Target, a muconolactone isomerase domain-containing protein from Hymenobacter: MTLRLPEYFDEGFMALIPAHRTFVNQLMEEGAVEVYAISADRSRGWITMNGASSEEVRAVVELLPLYRYFRQVEIDELFLFDSTASRFPRISLN

Starting nanobody (both chains are numbered sequentially): QVQLVETGGGLVQAGGSLRLSCAASGNIARFDVLGWYRQAPGKQRELVAAILYPGFRLYADSVQGRFTISRDNAKNAVYLQMNSLTPEDTAVYFCNALHFAFRRYGKFRSYWGQGTQVTVSS

Predicted structure:
């Protein structure tokens, strides 16, 4: 998933950060979220998720406390995901 | 195997109130998310309200301040108090329970009720 954040973070946004971090951390502990990244200027974000279907992933994305502030949300199914931090069974291209 | 059954729907005049109940056949304390969704004719299902851990309540913008989600673990029930209803709230309301079991099952475990109709007349 890729997303854009608002130019300014109001008090409503700031108040949701603890709940949002708690929910994302639970998803990471369960292995449903692999990567959670925010750009240095805080304008963009990337969340890499595991799921049985795109419908399942979309339903969970809509439960994220900060989802109401996300802009230009794009969810793509990945053919290949590889990371130096962890590796999962995948269809090998080698 | 958890079954969810919604009750409390019906016909109500605009400005009125309803309380929806969702009875679970299993222990709701084990679920990570408990929620209410709705689907109006010809529209996609949308989130209305959810209870996240540790009890954080999330609401759709269109219902904020009018609807209240709650749970009663002793009764194995989830509730949606709906106040100041408008015709735009007319929909089938579904109860949902979500368990984070991705590591065990490779997917979330999601359970849905059959829905209850809410109709708000002008």
């Amino acid at each position: 998933m890729t997303l854009r954040l608002p130019e300014y973070f109001d008090e409503g946004f700031m108040a949701l950060i603890p709940a949002h971090r708690t929910f994302v951390n639970q998803l990471m502990e369960e292995g449903a979220v692999e990567v959670y990244a925010i750009s240095a200027d805080r304008s963009r974000g990337w969340i890499t998720m595991n799921g049985a279907s795109s419908e399942e992933v979309r339903a969970v994305v809509e439960l994220l406390p900060l989802y109401r502030y996300f802009r230009q949300v794009e969810i793509d199914e990945l053919f290949l995901f590889d990371s130096t931090a962890s590796r999962f069974p995948r269809i090998s291209l080698n | 195997q958890v079954q969810l059954v919604e009750t409390g729907g019906g016909l109500v005049q605009a400005g009125g109130s309803l309380r929806l109940s969702c009875a679970a056949s299993g222990n709701i304390a084990r679920f990570d998310v408990l929620g209410w969704y709705r689907q109006a004719p010809g529209k996609q299902r949308e989130l209305v309200a959810a209870i996240l851990y540790p009890g954080f309540r999330l609401y759709a913008d269109s219902v904020q301040g009018r609807f209240t989600i709650s749970r009663d673990n002793a009764k194995n029930a989830v509730y949606l108090q709906m106040n100041s209803l408008t015709p735009e709230d007319t929909a089938v309301y579904f109860c949902n329970a979500l368990h984070f079991a991705f590591r065990r099952y490779g997917k979330f475990r999601s359970y849905w009720g059959q829905g209850t109709q809410v109709t708000v007349s002008s």

All structures and binding effects described here were computed, not measured.

## Mutant 1: Y53F

Y53F, in CDR2, was predicted to be tolerated, with no real change in affinity. Tyr53 had only grazed the target's Thr22 and Gln26. Without the hydroxyl, the ring settled against Ala19 and Thr22, while the binder's Phe102 lost contact with target Glu30. The new packing brought no net benefit, and the starting design remained the reference, the best design so far.

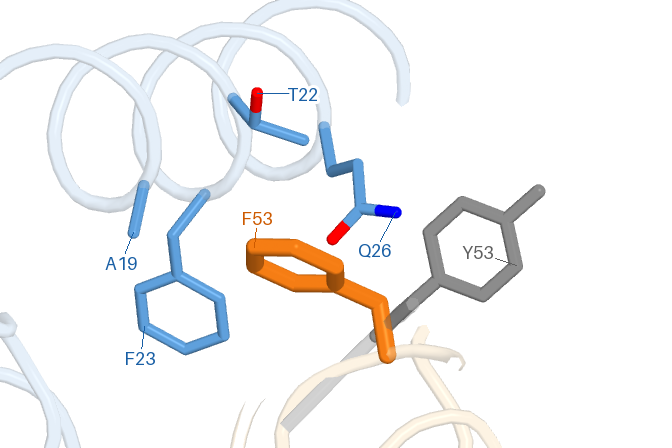
Y53F near target Ala19, Thr22, Phe23 and Gln26, with the old side chain gray, the new one orange and target residues blue. These views use one predicted model apiece and draw its polar contacts as dashes; the text goes by what most predictions agree on, which may be fewer bonds.

## Mutant 2: L52N, Y53F, Y59H

With L52N, Y53F and Y59H together in CDR2, predicted affinity was lower, and the mutant could not be placed reliably on the target. Leu52 had rested on the target's Phe23 and Pro65, a nonpolar surface ill suited to an asparagine amide. Since Y53F alone was neutral and Tyr59 made no consistent contact, L52N was the likeliest cause, though it was not isolated.

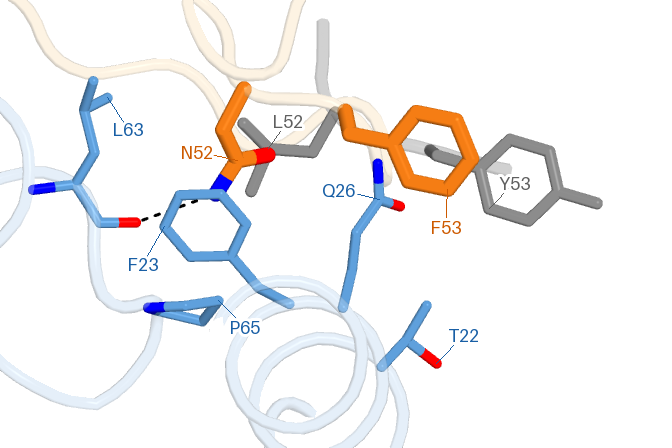
L52N and Y53F, with target Thr22, Phe23, Gln26, Leu63 and Pro65.

## Mutant 3: L58P, K107A, F108R

Combining L58P in CDR2 with K107A and F108R in CDR3 was predicted to be severely damaging, and no dependable pose emerged. Leu58 had lain against the target's Leu63, and Lys107 against Ala52. Phe108 had covered Leu27, Ala32, Glu56 and Val60, a largely nonpolar patch where burying an arginine could be costly. Any of the substitutions might have been responsible.

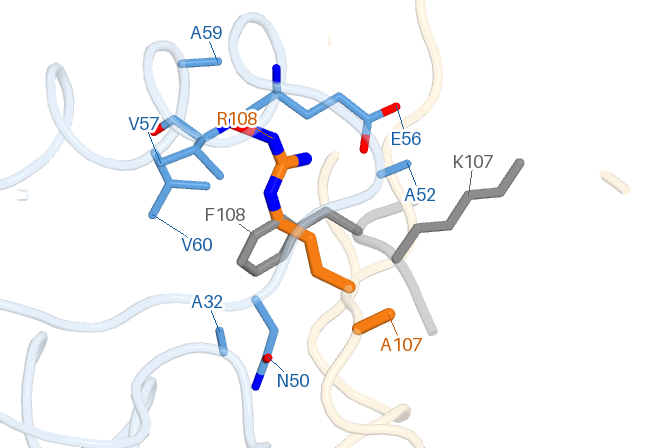
F108R and K107A, with target Ala32, Asn50, Ala52, Glu56, Val57, Ala59 and Val60.

## Mutant 4: Y53A

The Y53A mutant was expected to be a stronger binder and became the reference. Like the tyrosine, alanine only skimmed the target's Thr22 and Gln26. In CDR3, Lys107 eased away from target Ala52 and Phe108 lost its backbone hydrogen bond to Glu56. These contacts did not explain the gain, although they suggested that the aromatic ring at 53 was dispensable.

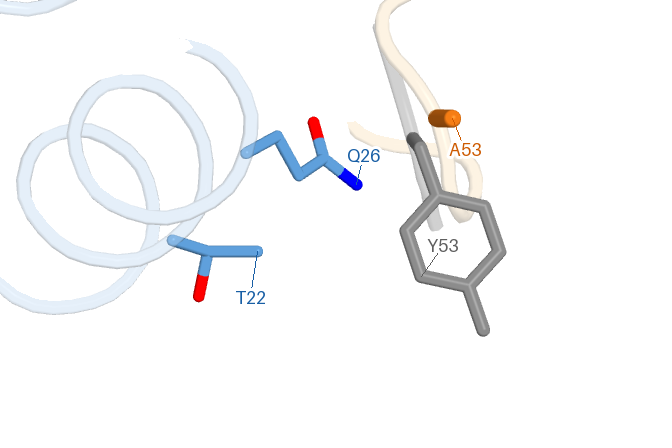
Y53A, with target Thr22 and Gln26.

## Mutant 5: L58P

On its own, L58P gave a far lower predicted affinity and left the binding mode uncertain. Proline could not be expected to reach the target's Leu63 as leucine had, and its constrained backbone, lacking an amide hydrogen, may have distorted the end of CDR2. This substitution could have been enough to account for mutant 3.

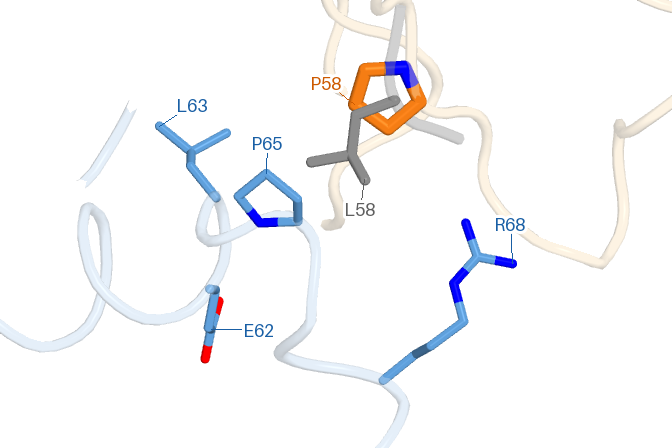
L58P, with target Glu62, Leu63, Pro65 and Arg68.

## Mutant 6: K107R

Predicted affinity was essentially unchanged by K107R. Lys107 had been only marginally in contact with the target's Ala52 and Glu56, whereas arginine lay against Ala52 and formed a salt bridge with Glu56. An exposed ion pair often gains little over hydration of the separate charges, which may have been the case here. The reference kept its lysine.

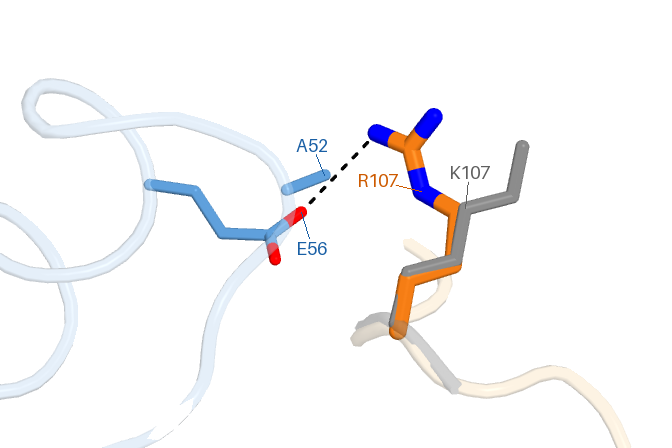
K107R, with target Ala52 and Glu56.

## Mutant 7: F102Y, K107R, F108M

The CDR3 substitutions F102Y, K107R and F108M were jointly predicted to be advantageous, and all entered the reference. Tyr102 stayed on the target's Glu30 and Ala32 but gave up Gly31 and Asn50. Met108 retained Glu56 and Val60 while releasing Leu27 and Ala32, and Arg107 again paired with Glu56. Elsewhere in the binder, Asp32 gained a hydrogen bond to target Gln26 and Arg103 lost a backbone hydrogen bond to Glu30.

Because K107R alone had been neutral, the gain probably needed at least one of the other substitutions. A flexible methionine may have let the loop settle differently, but the reduced packing offered no clear explanation.

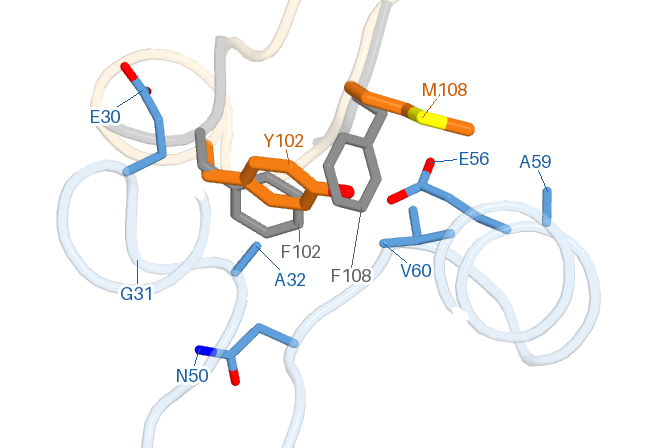
F102Y and F108M, with target Glu30, Gly31, Ala32, Asn50, Glu56, Ala59 and Val60.

## Mutant 8: Y105T

Y105T, in CDR3, was predicted to be tolerated but offered no advantage, so the reference stood. Neither tyrosine nor threonine made lasting contact with the target, consistent with a position outside the binding surface.

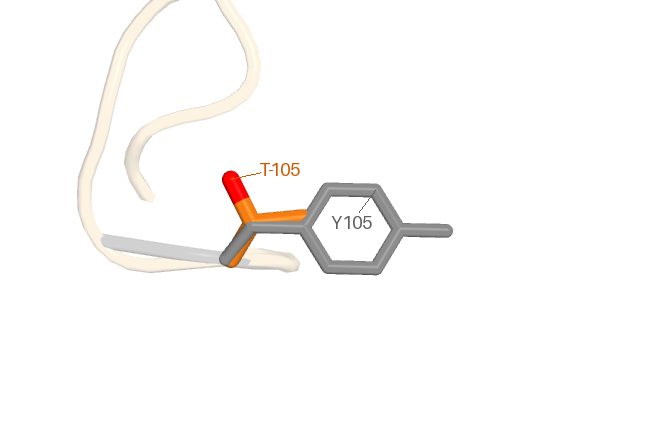
Y105T, with no target residue close enough to be drawn.

## Mutant 9: R30S, P54G, M108L

A mutant carrying R30S in CDR1, P54G in CDR2 and M108L in CDR3 was expected to bind about as well as the reference and was not adopted. Binder positions 30 and 54 had no persistent target contact before or after. Leu108 lost methionine's contact with the target's Val60 but stayed against Glu56, with a backbone hydrogen bond to it. Either aliphatic side chain seemed adequate there.

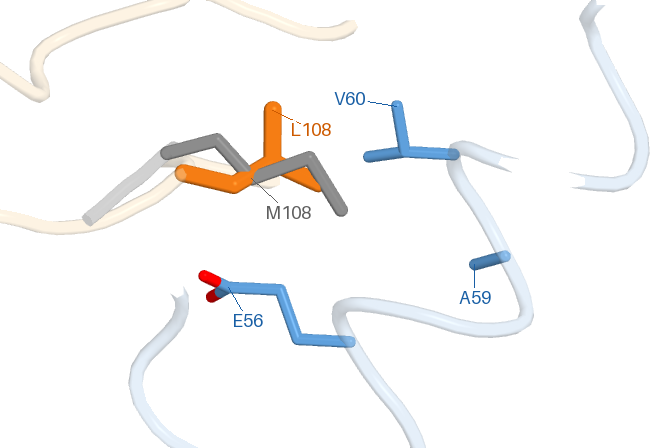
M108L, with target Glu56, Ala59 and Val60.

## Mutant 10: F56L, Y102E, R103Q

Predicted affinity was much lower with F56L, Y102E and R103Q, and the complex had no trustworthy pose. Phe56, in CDR2, had spanned the target's Leu16, Ala19 and Pro65, which leucine might cover less fully. Tyr102 and Arg103 had both lain against target Glu30, with Arg103 also hydrogen bonded to the backbone there and at Glu29. Adding a negative charge and removing a positive one beside these glutamates was plausibly unfavorable, but the effects could not be separated.

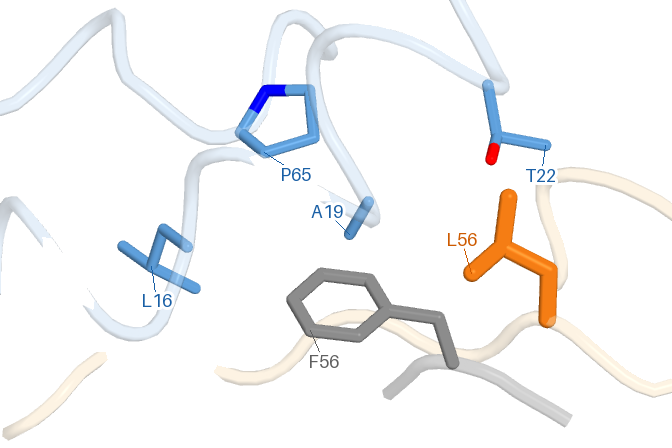
F56L, with target Leu16, Ala19, Thr22 and Pro65.

## Mutant 11: P54D, L98K, H99K

P54D, with L98K and H99K at the base of CDR3, gave a higher predicted affinity, and this mutant became the reference. Asp54 reached the target's Thr22, which proline had not. Lys98 packed against Leu63, presumably through its methylene chain, where leucine had made only glancing contact. Position 99 stayed clear of the target, and the binder's Met108 slipped off Val60. The lysines may also have complemented the acidic target surface near CDR3, though no new salt bridge appeared.

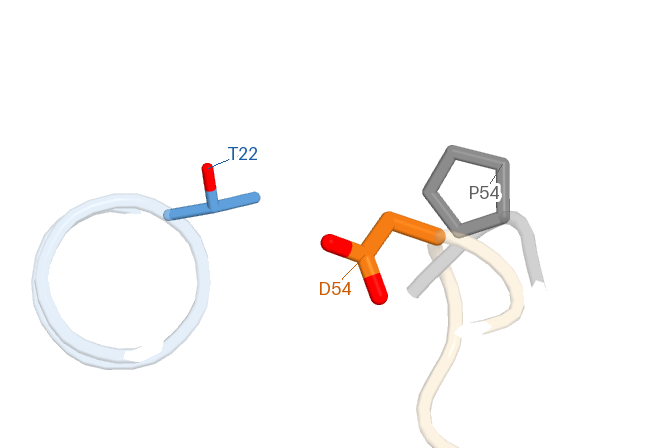
P54D, with target Thr22.

## Mutant 12: D32E, R107F, M108F

Introducing D32E in CDR1 along with R107F and M108F was predicted to be highly damaging. The longer Glu32 lost aspartate's hydrogen bond to the target's Gln26. Phe107 traded the Glu56 salt bridge for broad packing on Ala32, Met49, Asn50, Gly51, Glu56, Val57 and Val60, while Phe108 moved from Glu56 to Phe23 and Val60.

The binder's Arg103 gained a salt bridge with target Glu34, but Phe100 came off Phe23, and Tyr102 off Glu30 and Gly31. The new aromatic contacts appeared to come at the expense of the loop's established fit.

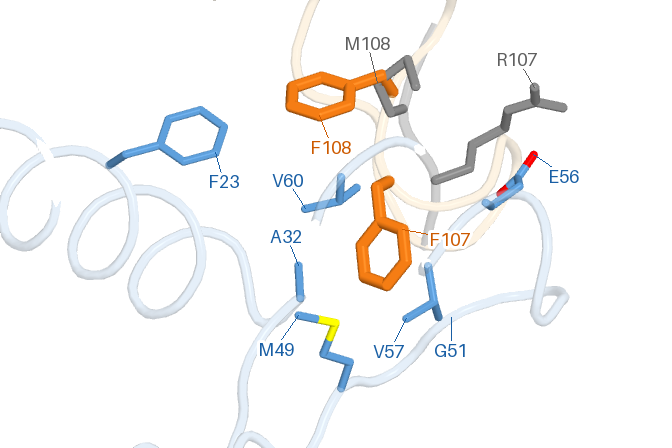
R107F and M108F, with the old binder laid onto the new pose and target Phe23, Ala32, Met49, Gly51, Glu56, Val57 and Val60 drawn.

## Mutant 13: F100Y

With F100Y alone, the nanobody was expected to be a much weaker binder, and its position on the target became uncertain. Phe100, in CDR3, had nestled against the target's Phe23, Gln26, Leu27 and Glu30 along one face of a helix. Tyrosine adds only a hydroxyl, so the site probably lacked either room or a hydrogen-bonding partner for it.

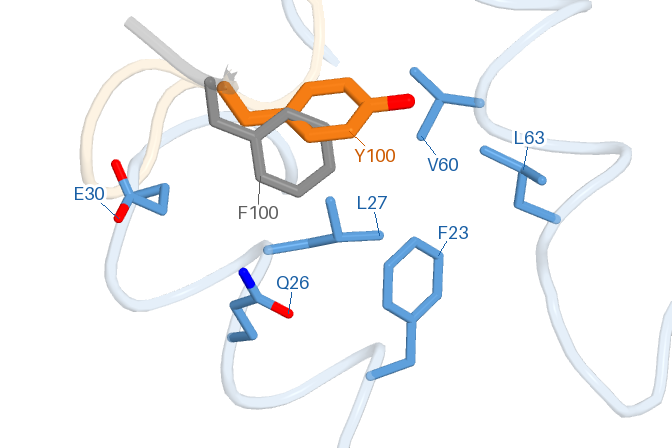
F100Y laid onto the earlier design's pose, with target Phe23, Gln26, Leu27, Glu30, Val60 and Leu63.

## Mutant 14: D54T, F100L, Y102L

D54T, F100L and Y102L together sharply lowered predicted affinity. Thr54 only brushed the target's Thr22, and Leu100 held on to Phe23 alone. Tyr102 had by now extended across Glu30, Gly31, Ala32 and Asn50, whereas Leu102 scarcely reached Glu30. The binder's Arg103 also lost the backbone hydrogen bond it had regained with Glu30. The leucines apparently could not replace the broad, flat rings, though neither was tested singly.

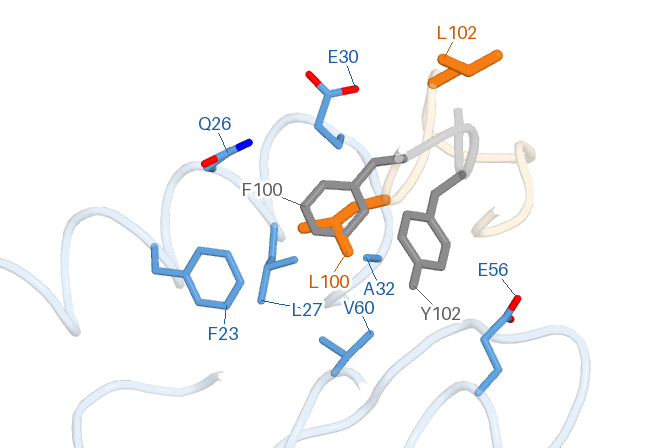
F100L and Y102L, with target Phe23, Gln26, Leu27, Glu30, Ala32, Glu56 and Val60.

## Mutant 15: A53Q, Y102E, R107W

The combination of A53Q, Y102E and R107W was expected to make a far weaker binder. Gln53 added a hydrogen bond to the target's Gln26. Trp107 gave up the salt bridge but spread over Ala32, Asn50, Gly51, Glu56 and Val60, hydrogen bonding to Glu56 and the Asn50 backbone. However, Glu102 disengaged from the target, perhaps repelled by Glu30, and the binder's Arg103 and Met108 lost their backbone hydrogen bonds. As in mutant 12, an aromatic residue at 107 coincided with lost contacts elsewhere in CDR3.

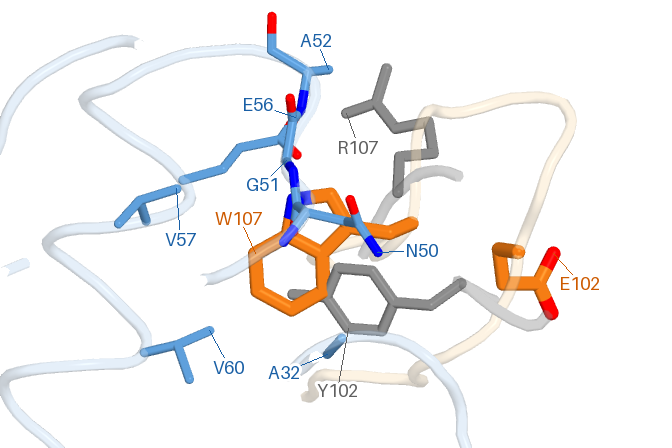
R107W and Y102E, with target Ala32, Asn50, Gly51, Ala52, Glu56, Val57 and Val60.

## Mutant 16: D32S, A53D, F56H

D32S, A53D and F56H were predicted to be damaging as a set. Ser32 removed a negative charge close to the target's Glu30 but forfeited the hydrogen bond to Gln26, which Asp53, like alanine, only skirted. The more polar His56 kept Ala19 and Pro65 but lost Leu16, and the binder's Tyr102 left Gly31. New contacts from binder Leu58 to Pro65 and Gln64 to Arg68 apparently did not compensate.

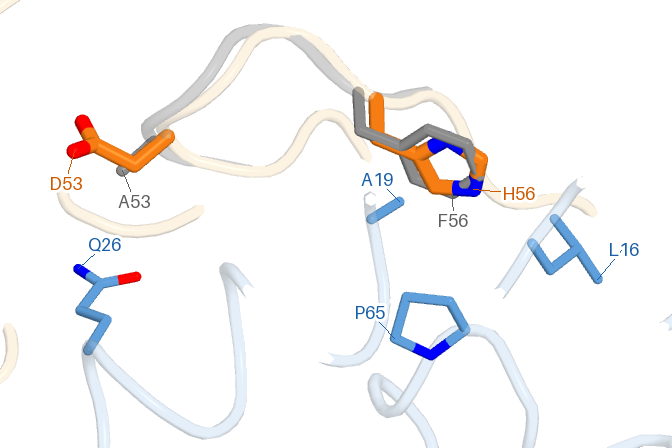
F56H and A53D, with target Leu16, Ala19, Gln26 and Pro65.

## Mutant 17: D54G

D54G was predicted to be tolerated, and the reference retained aspartate. Glycine lost the contact with the target's Thr22, while the binder's Leu52 picked up Leu63. The Asp54 side chain thus seemed inessential, hinting that the gain in mutant 11 owed more to one or both lysines.

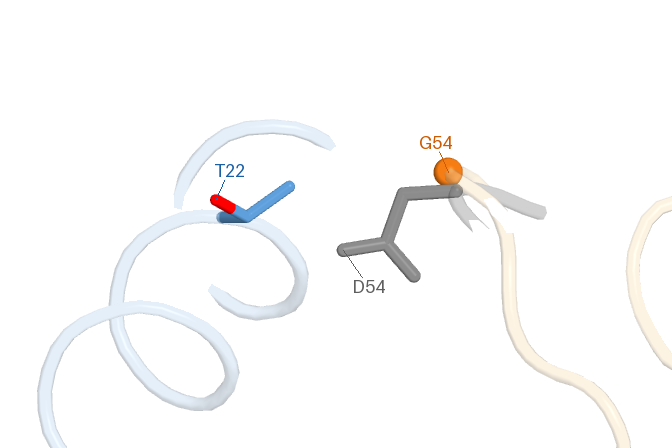
D54G, with target Thr22.

## Mutant 18: F56I, K98M, M108N

With F56I, K98M and M108N, predicted affinity was far lower and no convincing pose was found. Phe56 had covered the target's Leu16, Ala19 and Pro65, Lys98 had met Leu63, and Met108 had rested on Glu56. Losing the ring, the charge or the nonpolar chain could each have contributed.

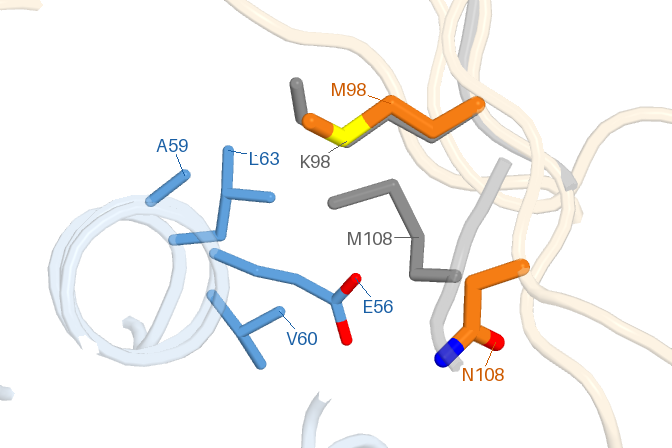
M108N and K98M laid onto the earlier design's pose, with target Glu56, Ala59, Val60 and Leu63.

## What the predictions favor

The best design was mutant 11, carrying Y53A, P54D, L98K, H99K, F102Y, K107R and F108M. Its predicted affinity was far higher than that of the starting nanobody, although the interface was modelled with only moderate confidence.

Final sequence: QVQLVETGGGLVQAGGSLRLSCAASGNIARFDVLGWYRQAPGKQRELVAAILADGFRLYADSVQGRFTISRDNAKNAVYLQMNSLTPEDTAVYFCNAKKFAYRRYGRMRSYWGQGTQVTVSS

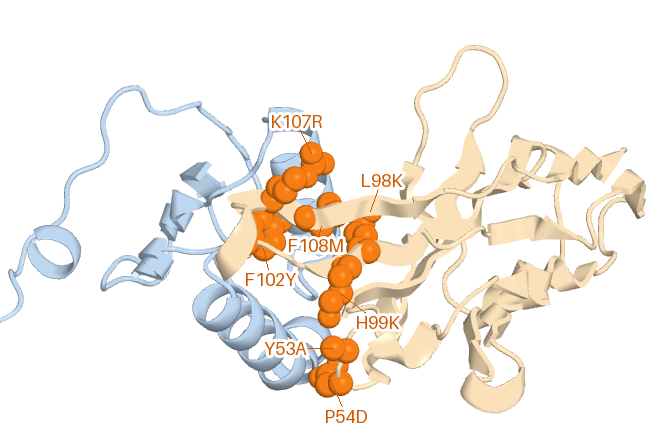
The whole final complex, with the target pale blue, the binder pale orange and side chains that differ from the start as orange spheres.

The predictions favored a largely nonpolar grip on the target's helices. Single substitutions gave the clearest evidence for the binder's Phe100 against target Phe23, Gln26, Leu27 and Glu30, and for Leu58 against Leu63, which binder Val33, Leu47 and Lys98 also contacted. Combined substitutions supported Leu52 on target Phe23 and Pro65, Phe56 on Leu16, Ala19 and Pro65, and an aromatic ring at 102 over the Glu30 to Ala32 turn.

Around this core, alanine was preferred to an aromatic residue at binder position 53, and methionine or leucine suited 108. Polar contacts ran from binder Asp32 to target Gln26, Asp61 to Arg68, Arg107 to Glu56, and the Arg103 backbone to Glu30, though the Arg107 salt bridge gave no predicted gain alone. Binder positions 30, 54 and 105 appeared permissive.

The predictions argued most directly against proline at binder position 58 and tyrosine at 100. With less certainty, they disfavored polar residues at 52 and 108, replacing Phe56, glutamate at 102 and bulky aromatics at 107, whose extra contacts came with a disturbed fit in the rest of CDR3.